# Binding a strand edge and its neighbouring helix

How do you hold on to a surface that is part backbone, part grease and part charge? That was the problem posed by our target, a DUF5655 domain-containing protein from Cyanophyceae, where a strand edge lies beside a helix bearing both acidic and hydrophobic side chains.

Here is the target: MSRKVIQAYLDEIEQLLVNCSNTYIEEYSAVILTTERANLRIRIRFALRYLLAVSEAFVIVDNQITYIDYRYHFQDEQNNLIFRYDSTPHFPNLPSFPHHKHLFDNVIACEKPYIADVLQEVMEFLEYK

And here is the starting minibinder, 75 residues long: GAILRFSQTFDTLAQAFAKLKIERKKIAELAKKVKILIILTIIRVDGNGKVHLNILVIIGTGNPAEDEEYIRRRR

Every structure and outcome I describe was computed, with a model judging each interface, and none was measured. At the start, the binder's second strand paired with the target's strand, and its first helix lay against the target's helix. At each step, a script mutated the best design so far, which I will call the incumbent.

## 1. I38N

We began with I38N on the binder's pairing strand, where isoleucine only grazed target V31, I32 and L33. Predicted affinity following this mutation turned out far lower. Asparagine grazed the same residues, but farther along, binder V45 traded its backbone hydrogen bond with target E26 for one to Y24. Asparagine is a poor strand former, which may have unsettled the pairing.

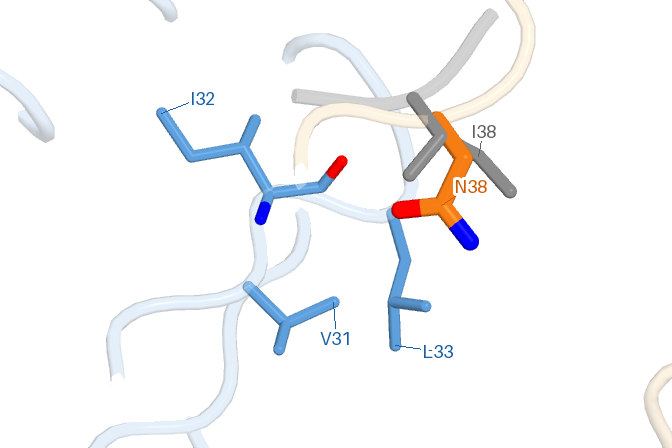
I38N beside target V31, I32 and L33, with the old side chain gray, the new one orange and target residues blue. Throughout, dashed lines are the polar contacts of just the one model drawn; the text goes by what most predictions agree on, which may be fewer bonds.

## 2. F17Y and D46A

Next came F17Y and D46A. The phenylalanine had rested against target E14, L17, V18 and Y28, and the aspartate's backbone had bonded to Y24. So, variant versus incumbent: the variant was predicted to bind far more weakly. Alanine kept that bond, but tyrosine lost L17 and Y28. I suspect its hydroxyl was unwelcome in a hydrophobic recess, although neither mutation was tested alone.

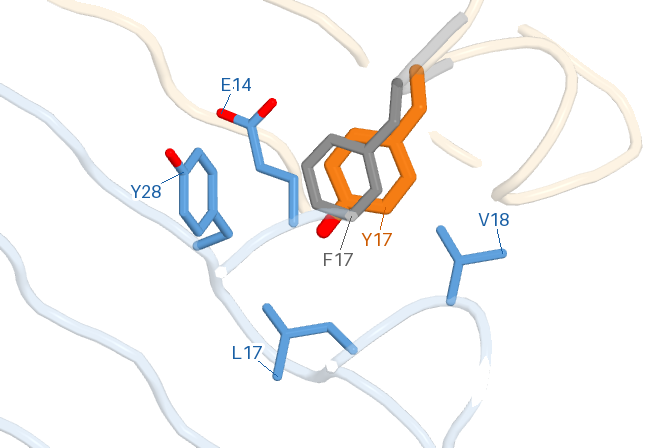
F17Y among target E14, L17, V18 and Y28.

## 3. I38M and A65D

I38M replaced the lightly touching isoleucine, and A65D changed a second-helix residue with no lasting target contact. With both in place, modelled binding was about the same as the incumbent's. Methionine settled against target V31 and L33, apparently to little benefit, while the aspartate stayed out of the interface.

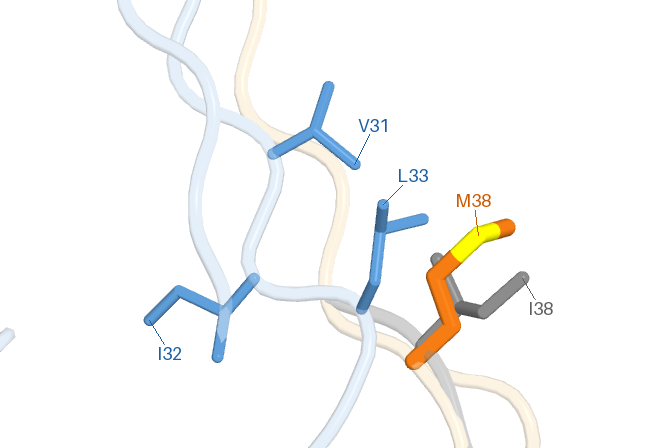
I38M beside target V31, I32 and L33.

## 4. V45W and G49M

This step combined V45W and G49M. The valine had touched target Y24 and paired with the backbone of E26; the glycine, on the third strand, had no steady partner. Computed affinity turned out lower. Tryptophan reached Y24 and I25 but lost the E26 bond, and methionine found nothing to hold. Perhaps the bulky ring pried this end of the strand loose.

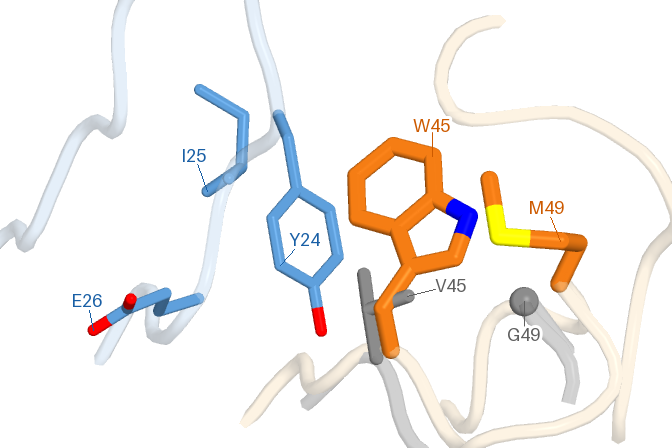
V45W and G49M with target Y24, I25 and E26.

## 5. I42M and R44K

I42M and R44K altered strand residues that only brushed the target, the first at Y28 and S29, the second at E26. Set side by side, variant and incumbent were predicted to bind about equally. Methionine now leaned on E27 and S29, while lysine still skimmed E26, so these positions seemed fairly tolerant.

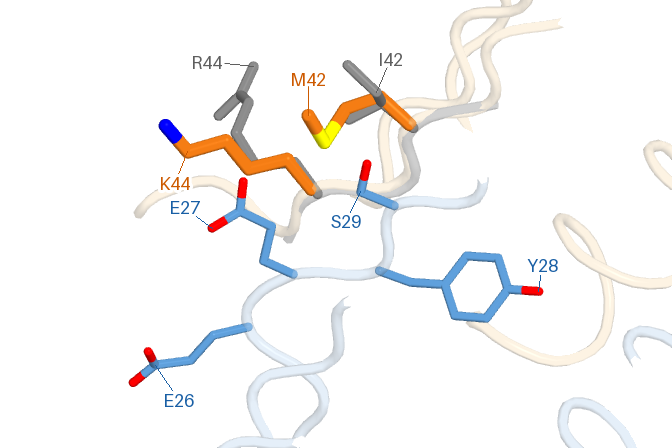
I42M and R44K along target E26 to S29.

## 6. R24L and I43V

Now consider R24L with I43V. From the first helix, the arginine had formed salt bridges with target D11 and E14 and touched Q7 and L10. The isoleucine had held target Y28 through both backbone and side chain. With these mutations, predicted binding was far weaker, and the binder could not be placed reliably. Leucine cannot form salt bridges, a likely cause, though the smaller valine may have contributed.

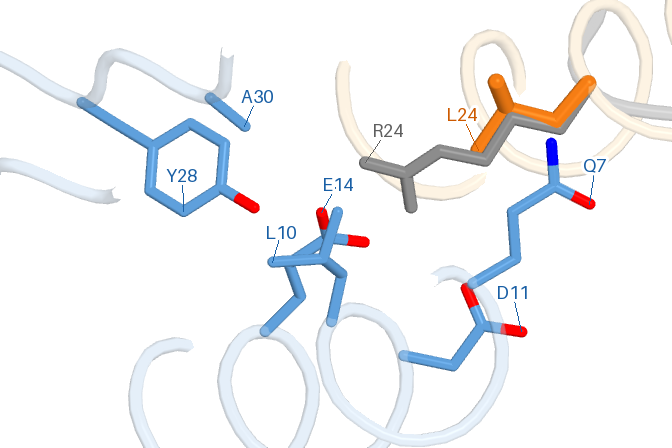
R24L laid onto the earlier pose, near target Q7, L10, D11 and E14.

## 7. T41L

T41L changed a mid-strand threonine whose backbone paired with target A30. Affinity following this mutation was computed to be lower. Leucine kept the pairing and even added packing against A30, so the contacts do not explain the loss. Threonine's branched shape may simply have suited a strand better.

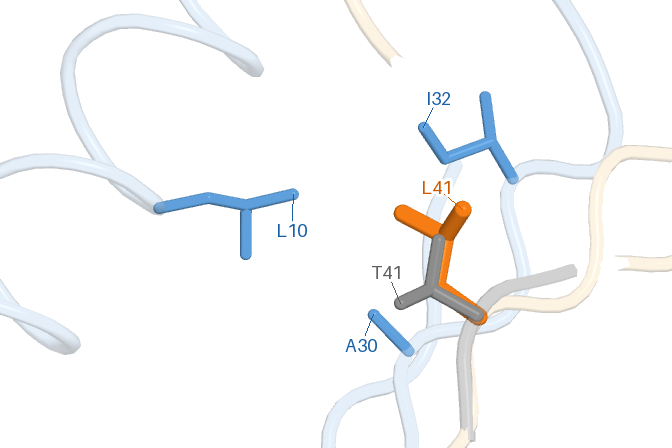
T41L near target L10, A30 and I32.

## 8. A14L and L20A

On the first helix, A14L enlarged a residue lying against target V18, and L20A trimmed one that scarcely reached E14. Against the incumbent, the variant was expected to bind far more weakly. No dependable pose emerged. Leucine may have crowded V18, or the trimming may have removed support for the helix.

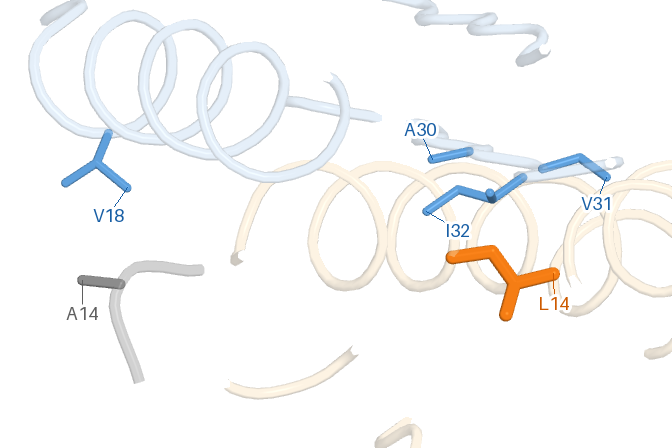
A14L laid onto the earlier pose, with target V18, A30, V31 and I32.

## 9. F17K and T41L

F17K replaced the ring that met target E14, L17, V18 and Y28, while T41L returned opposite A30. With both in place, modelled binding was far weaker, with no trustworthy pose. T41L alone had cost less, which points to additional harm from lysine, plausibly because it brought a charge into a largely hydrophobic patch.

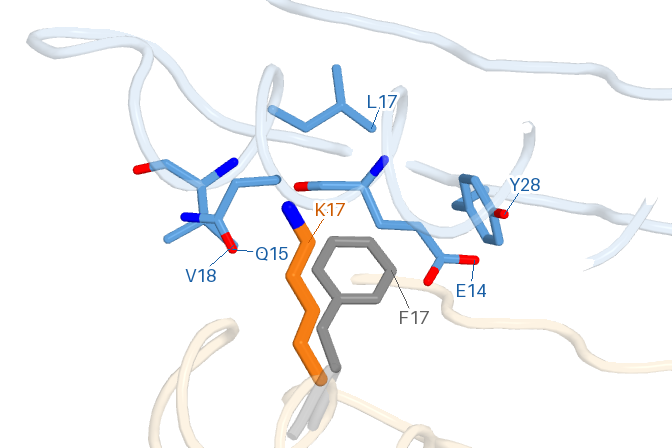
F17K laid onto the earlier pose, among target E14, L17, V18 and Y28.

## 10. A31E and I39Y

Then came A31E, where the first helix just reached target R3, and I39Y, where the strand paired with and leaned on target I32. Predicted affinity turned out lower. Yet glutamate gained a salt bridge to R3, and tyrosine kept both interactions with I32. The contacts leave this loss unexplained, and remind us that a new salt bridge guarantees nothing.

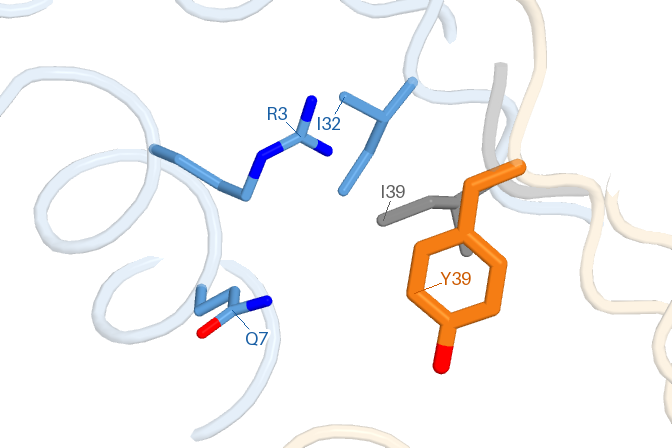
I39Y near target R3, Q7 and I32.

## 11. R24T and A31M

R24T removed the arginine bridging target D11 and E14, and A31M replaced the alanine near R3. So, compared with the incumbent, the variant was predicted to bind far more weakly. Its placement was too uncertain for reading contacts. As in step 6, I suspect the missing positive charge, though again a second mutation came along.

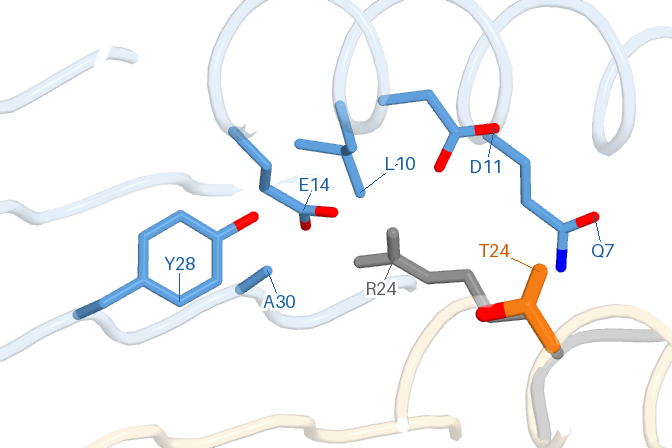
R24T laid onto the earlier pose, near target Q7, L10, D11 and E14.

## 12. V45L

V45L lengthened the valine that touched target Y24 and paired with E26. With leucine in place, computed binding was about the same as the incumbent's. Both interactions survived, suggesting room for a modestly larger side chain.

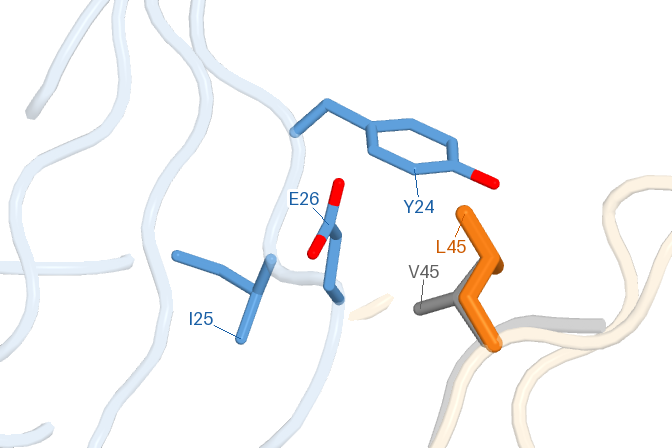
V45L beside target Y24, I25 and E26.

## 13. F17Y and G49N

F17Y again altered the ring against target E14, L17, V18 and Y28, this time alongside G49N, outside the interface. Modelled affinity turned out far lower, and no convincing pose was found. Tyrosine had now fared badly with different companions, strengthening the case against its hydroxyl.

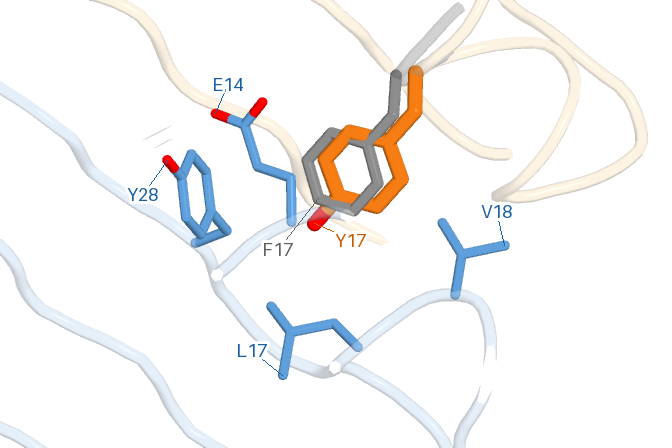
F17Y with target E14, L17, V18 and Y28.

## 14. R24K and V45T

R24K changed the arginine bridging target D11 and E14, and V45T the valine at Y24 and E26. Against the incumbent, still our starting design, the variant was predicted to bind more tightly, and both mutations were carried forward. Lysine kept the salt bridges and the Q7 contact, while letting go of L10. Threonine kept valine's interactions and added a hydrogen bond to the backbone of target I25. That bond is an appealing explanation, but either mutation could have been responsible.

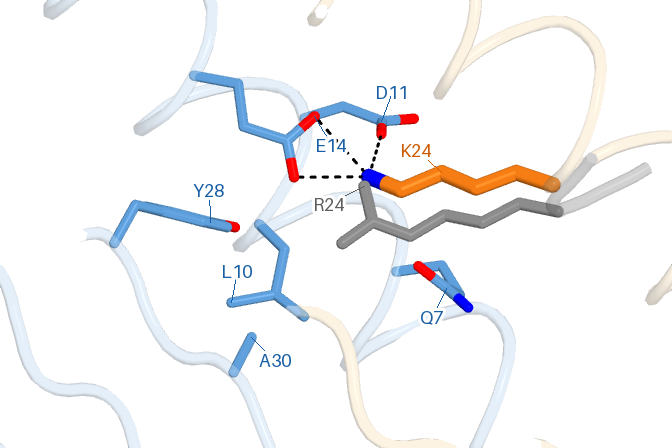
R24K near target Q7, L10, D11 and E14.

## 15. I43K and T45W

On the new incumbent, I43K replaced the partner of target Y28, and T45W the threonine engaging Y24, I25 and E26. With these in place, predicted binding was far weaker. The pose shifted: lysine lay against E27, tryptophan had no stable contact, and target I32 paired with binder I38 instead of I39. The strand had apparently slipped out of register.

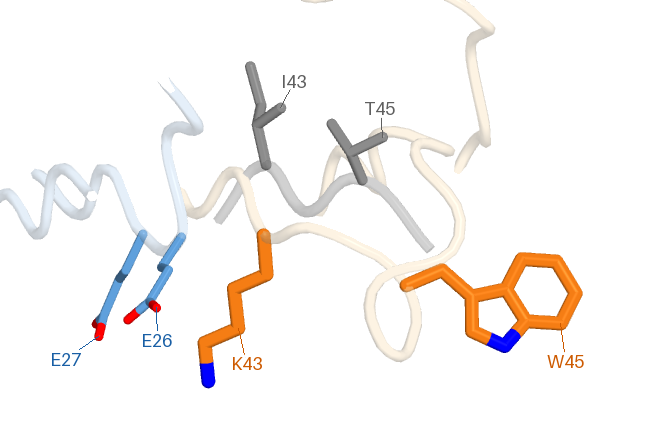
T45W and I43K near target E26 and E27, with the old binder laid onto the new pose.

## 16. K24H and I43E

K24H changed the lysine bridging target D11 and E14, and I43E the isoleucine on Y28. Expected affinity turned out far lower. The salt bridges and the hold on Y28 vanished, leaving both new residues with only glancing contacts. Histidine is short and mostly neutral, and glutamate is a poor substitute for hydrophobic packing, so both may have hurt.

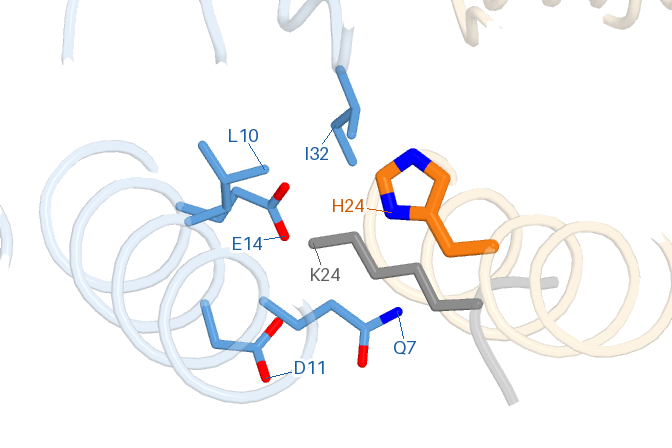
K24H with target Q7, L10, D11, E14 and I32.

## 17. I38E and L40I

I38E replaced the isoleucine grazing target V31, I32 and L33, and L40I the leucine resting on V31. Of variant and incumbent, the variant was the tighter predicted binder, so it took over. Both new residues pressed against V31, and binder I36 gained packing with target R3. Isoleucine may have steadied the strand, while glutamate, longer than asparagine, could pack with its stem and leave its polar tip exposed. Their contributions were not separated.

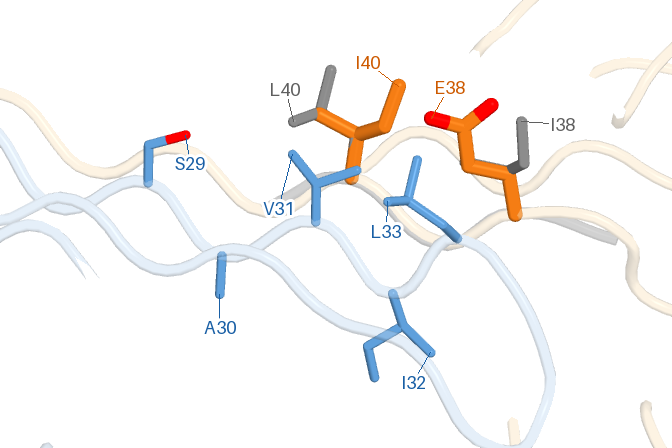
I38E and L40I along target S29 to L33.

## 18. G47E

G47E gave a side chain to a binder loop position with no regular target contact. With it in place, modelled binding was about the same, and the incumbent stayed. Glutamate merely brushed target Y24 and probably faced mostly water.

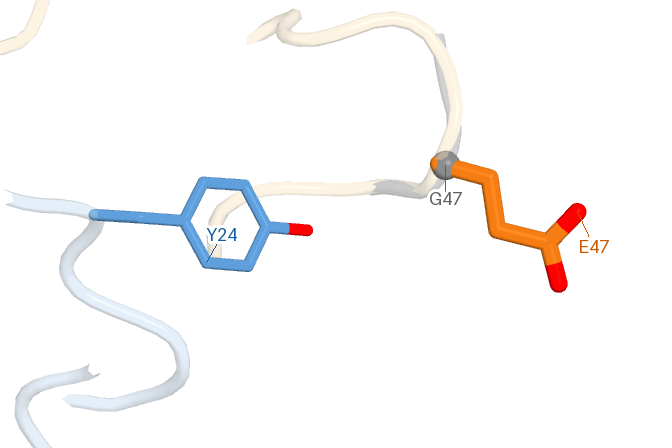
G47E near target Y24.

## 19. R75Q

R75Q changed the binder's terminal arginine, which had hovered at the edge of target T34 and R37. Predicted affinity turned out higher, and the mutation was kept. Glutamine settled on target L33, as did binder I71 and R74, and binder L37 paired with the backbone of T34. Some packing on target R3 and I32 was lost. Removing a positive charge near target R37 plausibly let the second helix approach.

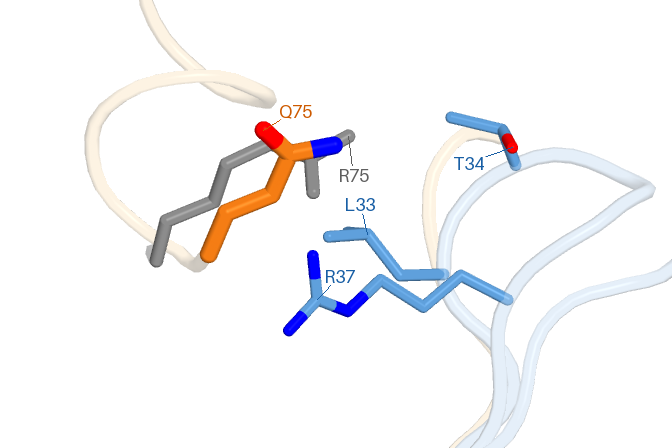
R75Q near target L33, T34 and R37.

## What this target asks of a binder

The best design carried R24K, I38E, L40I, V45T and R75Q. It was predicted to bind far better than the start, with a confidently modelled interface.

Here is its sequence: GAILRFSQTFDTLAQAFAKLKIEKKKIAELAKKVKILEIITIIRTDGNGKVHLNILVIIGTGNPAEDEEYIRRRQ

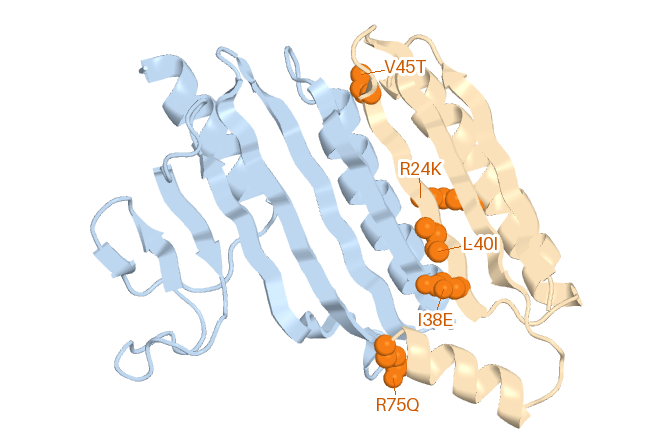
The final complex, with the target pale blue, the binder pale orange and side chains that differ from the start as orange spheres.

So what should you take home? The predictions favored a binder strand, from L37 to T45, paired backbone to backbone with the target from T34 to I25. Branched residues suited that strand: T41 opposite target A30, I43 against Y28, and T45 offering a hydroxyl to I25. On the binder's first helix, they favored phenylalanine at 17 for the hydrophobic patch and a long, positive side chain at 24 for target D11 and E14. At binder position 75, they preferred neutral glutamine to arginine.

They disfavored asparagine at binder position 38 and leucine at 41. With less certainty, because these mutations came in pairs, they also argued against a hydroxyl or charge at 17, losing the charge at 24, adding one at 43, and placing a bulky ring at 45.